An arginine sitting on a loop, its long side chain tipped with positive charge, is a landmark of this site on a WbuC family cupin fold metalloprotein from Oligoflexus. Around it lie a short strand and further loops carrying charged and aromatic residues.

The target sequence: MTEHNEDSSLAGRRVQTVDQTLLNQVSSQAQSSPRKRMNHNLHQLEDRVQRMLNALEPATYVRPHRHLDPPKFETFVILRGKTAVLIFSDEGRIENCIILSPNQTCIVDIPPGTWHSLVALEPGTVLIEAKDGPYIASTDKDFAAWAPRENSRDAAVWLEEVTHWILRHLSSQQGLPDENISARFHF

The starting design, a 63-residue helical minibinder: GIDYEAYAENAAPFLDQYAVMLKEGKSSGFSQEAKEKLKRLPSLSPEEKVELYELVQELLKKQ

Modelled complex:
Amino acid sequence: MTEHNEDSSLAGRRVQTVDQTLLNQVSSQAQSSPRKRMNHNLHQLEDRVQRMLNALEPATYVRPHRHLDPPKFETFVILRGKTAVLIFSDEGRIENCIILSPNQTCIVDIPPGTWHSLVALEPGTVLIEAKDGPYIASTDKDFAAWAPRENSRDAAVWLEEVTHWILRHLSSQQGLPDENISARFHF
Amino acid sequence: GIDYEAYAENAAPFLDQYAVMLKEGKSSGFSQEAKEKLKRLPSLSPEEKVELYELVQELLKKQ
Repeated sequence: MTEHNEDSSLAGRRVQTVDQTLLNQVSSQAQSSPRKRMNHNLHQLEDRVQRMLNALEPATYVRPHRHLDPPKFETFVILRGKTAVLIFSDEGRIENCIILSPNQTCIVDIPPGTWHSLVALEPGTVLIEAKDGPYIASTDKDFAAWAPRENSRDAAVWLEEVTHWILRHLSSQQGLPDENISARFHF
Repeated sequence: GIDYEAYAENAAPFLDQYAVMLKEGKSSGFSQEAKEKLKRLPSLSPEEKVELYELVQELLKKQ
């Protein structure tokens, strides 16, 4: 994080664009990373609005979380690929599954306090995210207690089971499940 | 006390970016300690990841 100087803070700001080369770059970085995920920031950490690209892969575990303390609005717009946005109850039951793709539902706007996660359904998925700032790492996300920790065996199993649930949900167009997948795990 | 696991998970996107900077030779502002720890990033404990995140943040502020 660079030192903030009021006299120079706007002088170093330029109009930024995102082109296909950048999208390909961030996806390639995600595909080669251990977390299978990569962000590209358009913002500075002190900005009042965070704006970043999120490159996700089907193997990416986005730990279920919310933004409450402080409250943050968060908007995702999908640019490439396909992702499920999962909305959860306080107990970890899936309450909604919203499929984002550029040619269908392409935007989701998530209010503060809403438990959510994203599951990429296609390789090379990229979204742009806008979220209230400034960024503070110690408080950015409240992770759900019922959600497995990143890099755990339980996280991989949970992601696989949720992905299978999503695919069955899409193929059958059934309503939301009465099953709580997260209740199968003790964390 | 500090919840290092949550903090490290929140900082993970930036640690990933720093690892990419190192691979791409854009790491002249990083100390040798930071470079060595970034090479072992997946094996670091949550507390080590938080310390690394804060270390690199401070180093980048000095540029």

All structures and binding effects here were predicted, and none was measured in an experiment. The binder met the target mainly through its first helix. Each step made changes to the best design so far, called the parent sequence.

## Step 1: Pro13→Asp

The binder's Pro13, in the first helix, only grazed the target's Arg35 and Asn39. Replacing it with aspartate was predicted to weaken binding. An acid beside an arginine sounds attractive, but the variant had no reliable pose to explain the result. The parent sequence stayed.

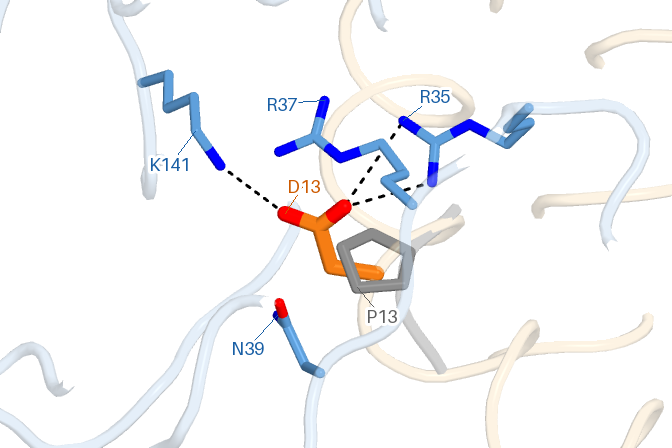
Pro13→Asp near the target's Arg35, Arg37, Asn39 and Lys141, with the old side chain gray, the new one orange and target residues blue. Here and below, any dashes link polar atoms that lie close in one sampled model; the discussion ignores those that don't recur across predictions.

## Step 2: Ala6→Val and Ala11→Ile

In the same helix, Ala6 rested on the target's Phe143, while Ala11 brushed its Tyr135 and Ala137. With both enlarged, predicted binding was about the same. The new side chains made much the same contacts, and the binder's Asn10 and Tyr53 lost some packing. The extra bulk apparently bought little, and neither change was kept.

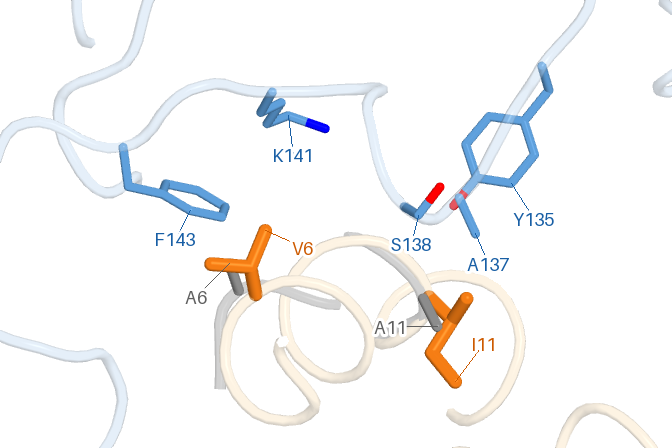
Ala6→Val and Ala11→Ile beside the target's Tyr135, Ala137 and Phe143.

## Step 3: Glu9→Lys and Tyr53→Asp

The binder's Glu9 formed a salt bridge with the target's Arg63, lay against Phe143 and Glu150, and hydrogen-bonded to the latter's backbone. Tyr53, in the third helix, leaned on the target's Ala137. Honestly, this mutant looked like a big step backward in the predictions, and it was dropped. No trustworthy pose emerged. Lysine could repel Arg63, and aspartate would put charge on a nonpolar contact, so either might have been responsible.

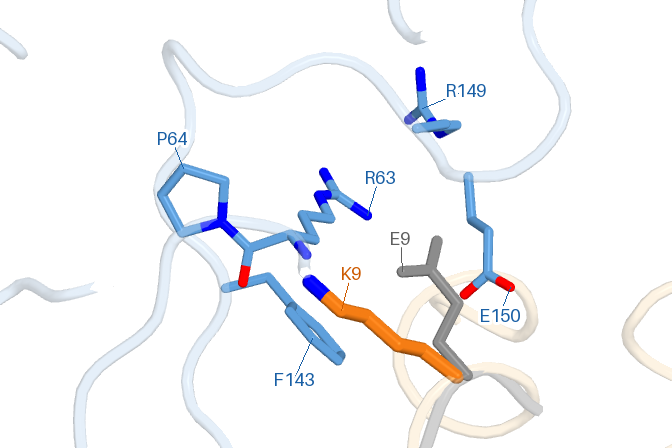
Glu9→Lys laid onto the parent's pose, near the target's Arg63, Phe143, Arg149 and Glu150.

## Step 4: Ala11→Ile and Pro13→Asp

This step combined changes at two binder positions that only skimmed the target, Ala11 by Ala137 and Pro13 by Arg35. The mutant was expected to bind more avidly, and became the parent sequence.

Ile11 packed on Ala137, while Asp13 formed salt bridges with the target's Arg35 and Arg37 and a hydrogen bond with Asn39. Neither change had helped in its earlier setting. Perhaps isoleucine steadied a pose in which aspartate could reach its partners, but the gain belonged to the pair.

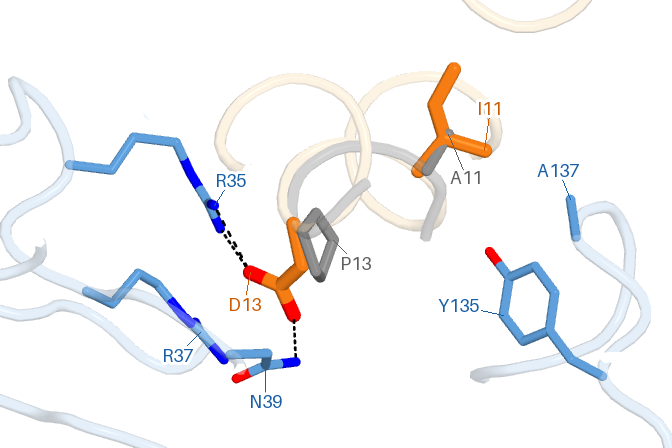
Pro13→Asp and Ala11→Ile with the target's Arg35, Arg37, Asn39, Tyr135 and Ala137.

## Step 5: Phe14→Gln

Phe14, in the first helix, lay against the target's Leu45. Changing it to glutamine increased the predicted affinity, and was carried forward. Gln14 hydrogen-bonded to the target's Asn41, suggesting that an amide suited this partly polar spot better than a ring.

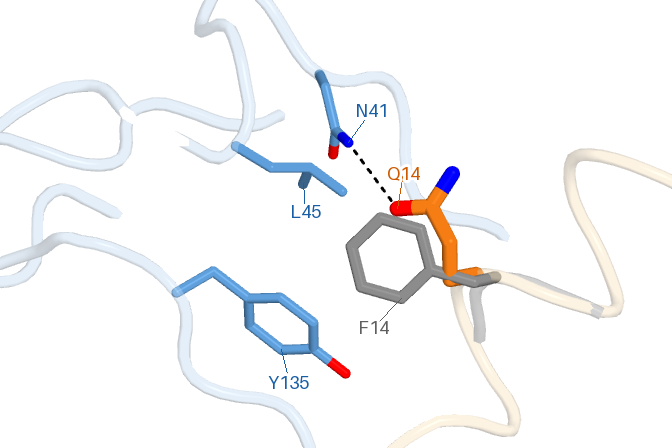
Phe14→Gln beside the target's Asn41, Leu45 and Tyr135.

## Step 6: Ala6→Asp and Gln17→Glu

The binder's Ala6 now sat at the fringe of the target's Phe143 and Arg149, while Gln17 packed on Asn39 and hydrogen-bonded to Asn41. The computed result placed this variant below the parent sequence, which stayed.

Yet Asp6 gained salt bridges to Arg63 and Arg149, and Glu17 kept the glutamine's contacts. Glu9 lost packing on the target's Glu150 but regained a bond to its backbone. The contacts did not explain the decline, though crowding acids together may have carried a cost.

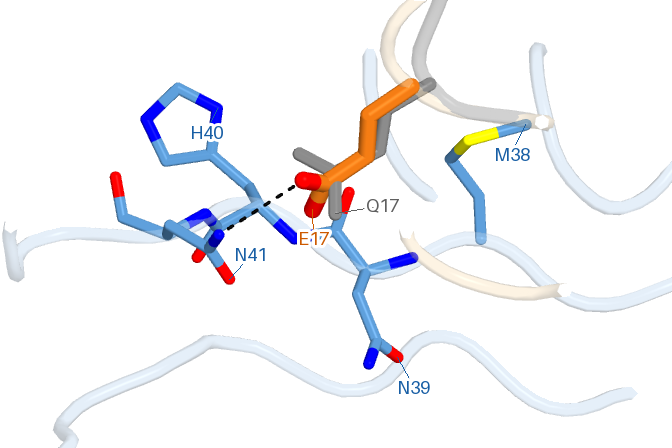
Gln17→Glu beside the target's Met38, Asn39, His40 and Asn41.

## Step 7: Glu5→Gln, Glu9→Asp and Asn10→Arg

The binder's Glu5 paired with the target's Arg149, and Glu9 with both Arg63 and Arg149. Asn10 hydrogen-bonded to Tyr135 and the Lys141 backbone, and packed on Lys141 and Phe143. Together, the three changes were predicted to weaken binding, and were discarded.

Gln5 lost its salt bridge, the shorter Asp9 no longer reached Arg63, and Arg10 kept the hydrogen bonds but lost packing on Lys141. Any of these losses could have contributed.

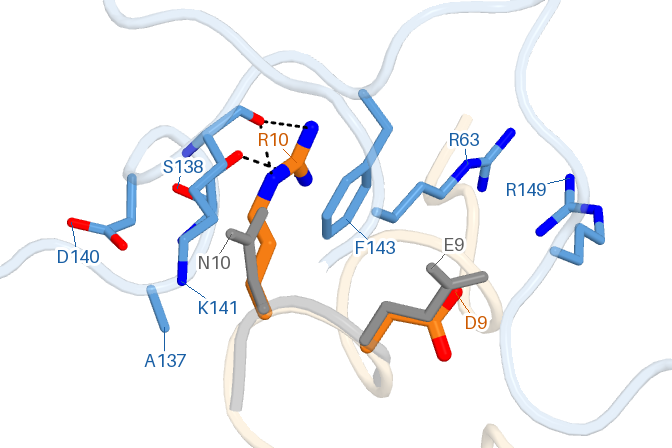
Asn10→Arg and Glu9→Asp among the target's Arg63, Lys141, Phe143 and Arg149.

## Step 8: Glu9→Arg

Here the binder's Glu9, bridging the target's Arg63 and Arg149, was changed alone. With arginine there, modelled binding was severely compromised, and the parent sequence stayed. No dependable pose was found. Repulsion from the two target arginines was the likely cause, consistent with the earlier lysine variant.

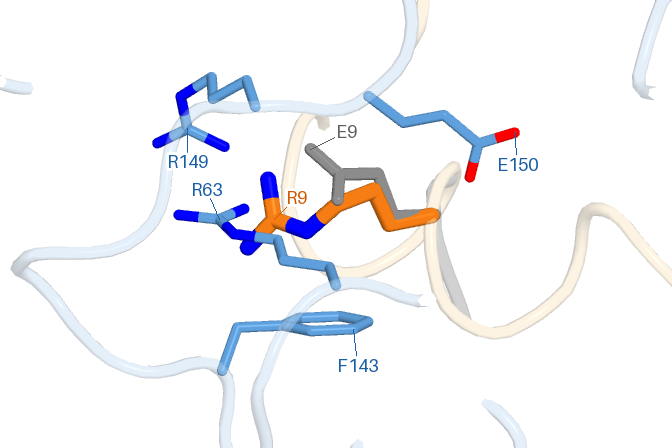
Glu9→Arg laid onto the parent's pose, near the target's Arg63, Phe143, Arg149 and Glu150.

## Step 9: Asp3→Gly

Asp3, in the loop before the binder's first helix, made only glancing contact with the target's Arg149. The glycine mutant looked much worse in the predictions, and was set aside.

Gly3 made no lasting contact. Elsewhere, Glu9 lost its bridge to Arg149, Asn10 its packing on Lys141, and Gln17 its bond to Asn41. Aspartate often caps the start of a helix, so removing it may have unsettled the whole binding helix.

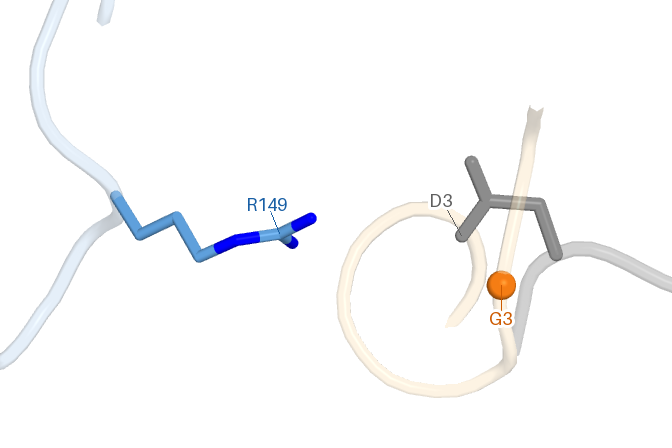
Asp3→Gly near the target's Arg149.

## Step 10: Glu9→Gln, Asp13→Asn and Gln17→Arg

The binder's Glu9 and Asp13 each held two target arginines, and Gln17 bonded to the target's Asn41. This mutant was expected to bind far less avidly, and was not kept. It had no credible pose. Neutralizing both acids while adding a positive charge probably suited this basic surface poorly, though the individual effects could not be separated.

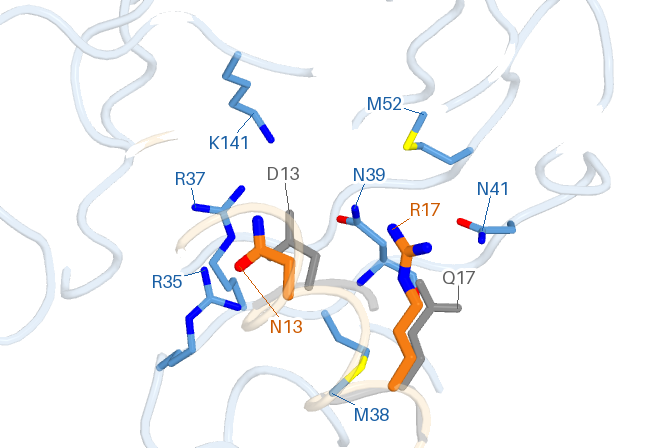
Gln17→Arg and Asp13→Asn laid onto the parent's pose, near the target's Arg35, Arg37, Asn39 and Asn41.

## Step 11: Ala12→Leu, Tyr53→Phe and Leu59→Asp

The binder's Ala12 touched the target's Arg35 and Tyr53 touched Ala137, while Leu59, in the third helix, had no regular partner. These changes increased the predicted affinity, and all three entered the parent sequence.

Leu12 still packed on Arg35, and Asp59 stayed clear of the target. Phe53 reached Leu45 and Tyr135 as well as Ala137. Shedding the hydroxyl may have let the ring settle into this nonpolar patch, but that change was never tested alone.

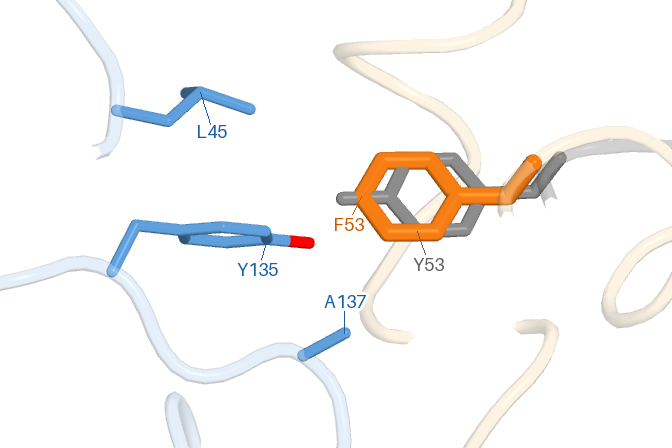
Tyr53→Phe beside the target's Leu45, Tyr135 and Ala137.

## Step 12: Pro42→Glu, Pro46→Asp and Val56→Ile

The binder's Pro42, in the second helix, and Pro46 and Val56, in the third, had no persistent target contacts. The variant came out roughly level with the parent sequence in predicted binding, and was not adopted. Glu42 met the target's Pro34, Asp46 grazed Arg149, and Ile56 found no partner. Such peripheral contacts seemed to add little.

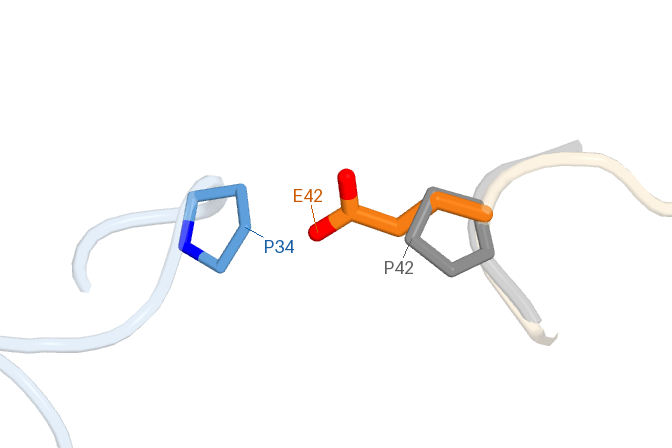
Pro42→Glu beside the target's Pro34.

## Step 13: Val56→Ile

The binder's Val56, away from the interface, was next changed alone. Isoleucine left predicted binding essentially as it was, probably because it too did not engage the target. Valine stayed.

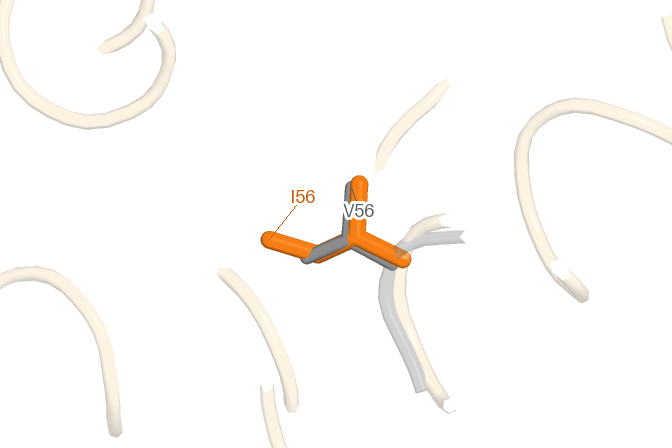
Val56→Ile, with no target residue close enough to draw.

## Step 14: Val50→Ile

Val50 was another third-helix residue without a lasting target contact. With isoleucine there, modelled binding was about the same, and the change was dropped. The added carbon reached nothing on the target.

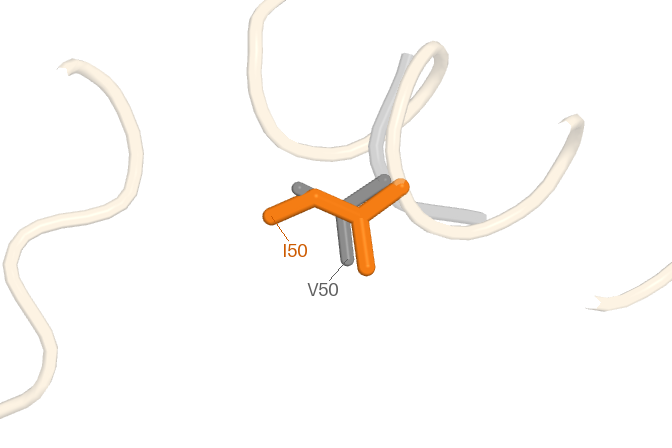
Val50→Ile, with no target residue near enough to show.

## Step 15: Gly1→Lys and Pro42→Glu

Neither Gly1, at the binder's tip, nor Pro42 held on to the target. In the predictions this mutant looked like a wash, so the parent sequence stayed. Lys1 found no partner, and Glu42 again touched the target's Pro34 without evident benefit, while Asn10 lost a hydrogen bond to the Ala137 backbone.

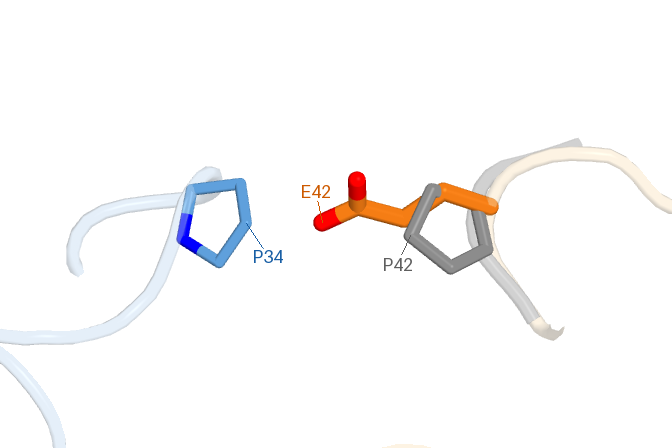
Pro42→Glu next to the target's Pro34.

## What the target wants

The best design came from step 11: GIDYEAYAENILDQLDQYAVMLKEGKSSGFSQEAKEKLKRLPSLSPEEKVELFELVQEDLKKQ

It carried Ala11→Ile, Ala12→Leu, Pro13→Asp, Phe14→Gln, Tyr53→Phe and Leu59→Asp. Its interface was modelled with confidence, and its predicted binding was far better than the starting design's.

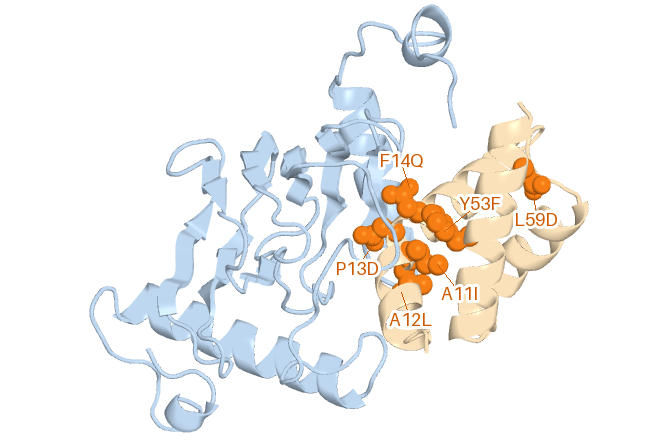
The final complex, with the target pale blue, the binder pale orange and the changed side chains as orange spheres.

The predictions favored a first helix presenting acids to the target's arginines: Glu5 to Arg149, Glu9 to Arg63 and Arg149, Asp13 to Arg35 and Arg37, and Asp16 to Arg35. Asp13 helped only alongside Ile11. Between the acids, the preferred design used amides, with Asn10 bonding to the target's loop around Ala137 and Lys141, and Gln14 and Gln17 to Asn41. Nonpolar side chains completed the fit: Ile11 on Ala137, Leu12 on Arg35, and Phe53 on Leu45, Tyr135 and Ala137. Tyr7, Val20 and Glu24 also made contacts but were never varied.

The predictions argued most strongly against positive charge at binder position 9, glycine in place of Asp3, and the combination that neutralized Glu9 and Asp13 while adding Arg17. Extra acids at positions 6 and 17, tried together, were also disfavored, and the changes tried at positions 1, 42, 46, 50 and 56 made little predicted difference.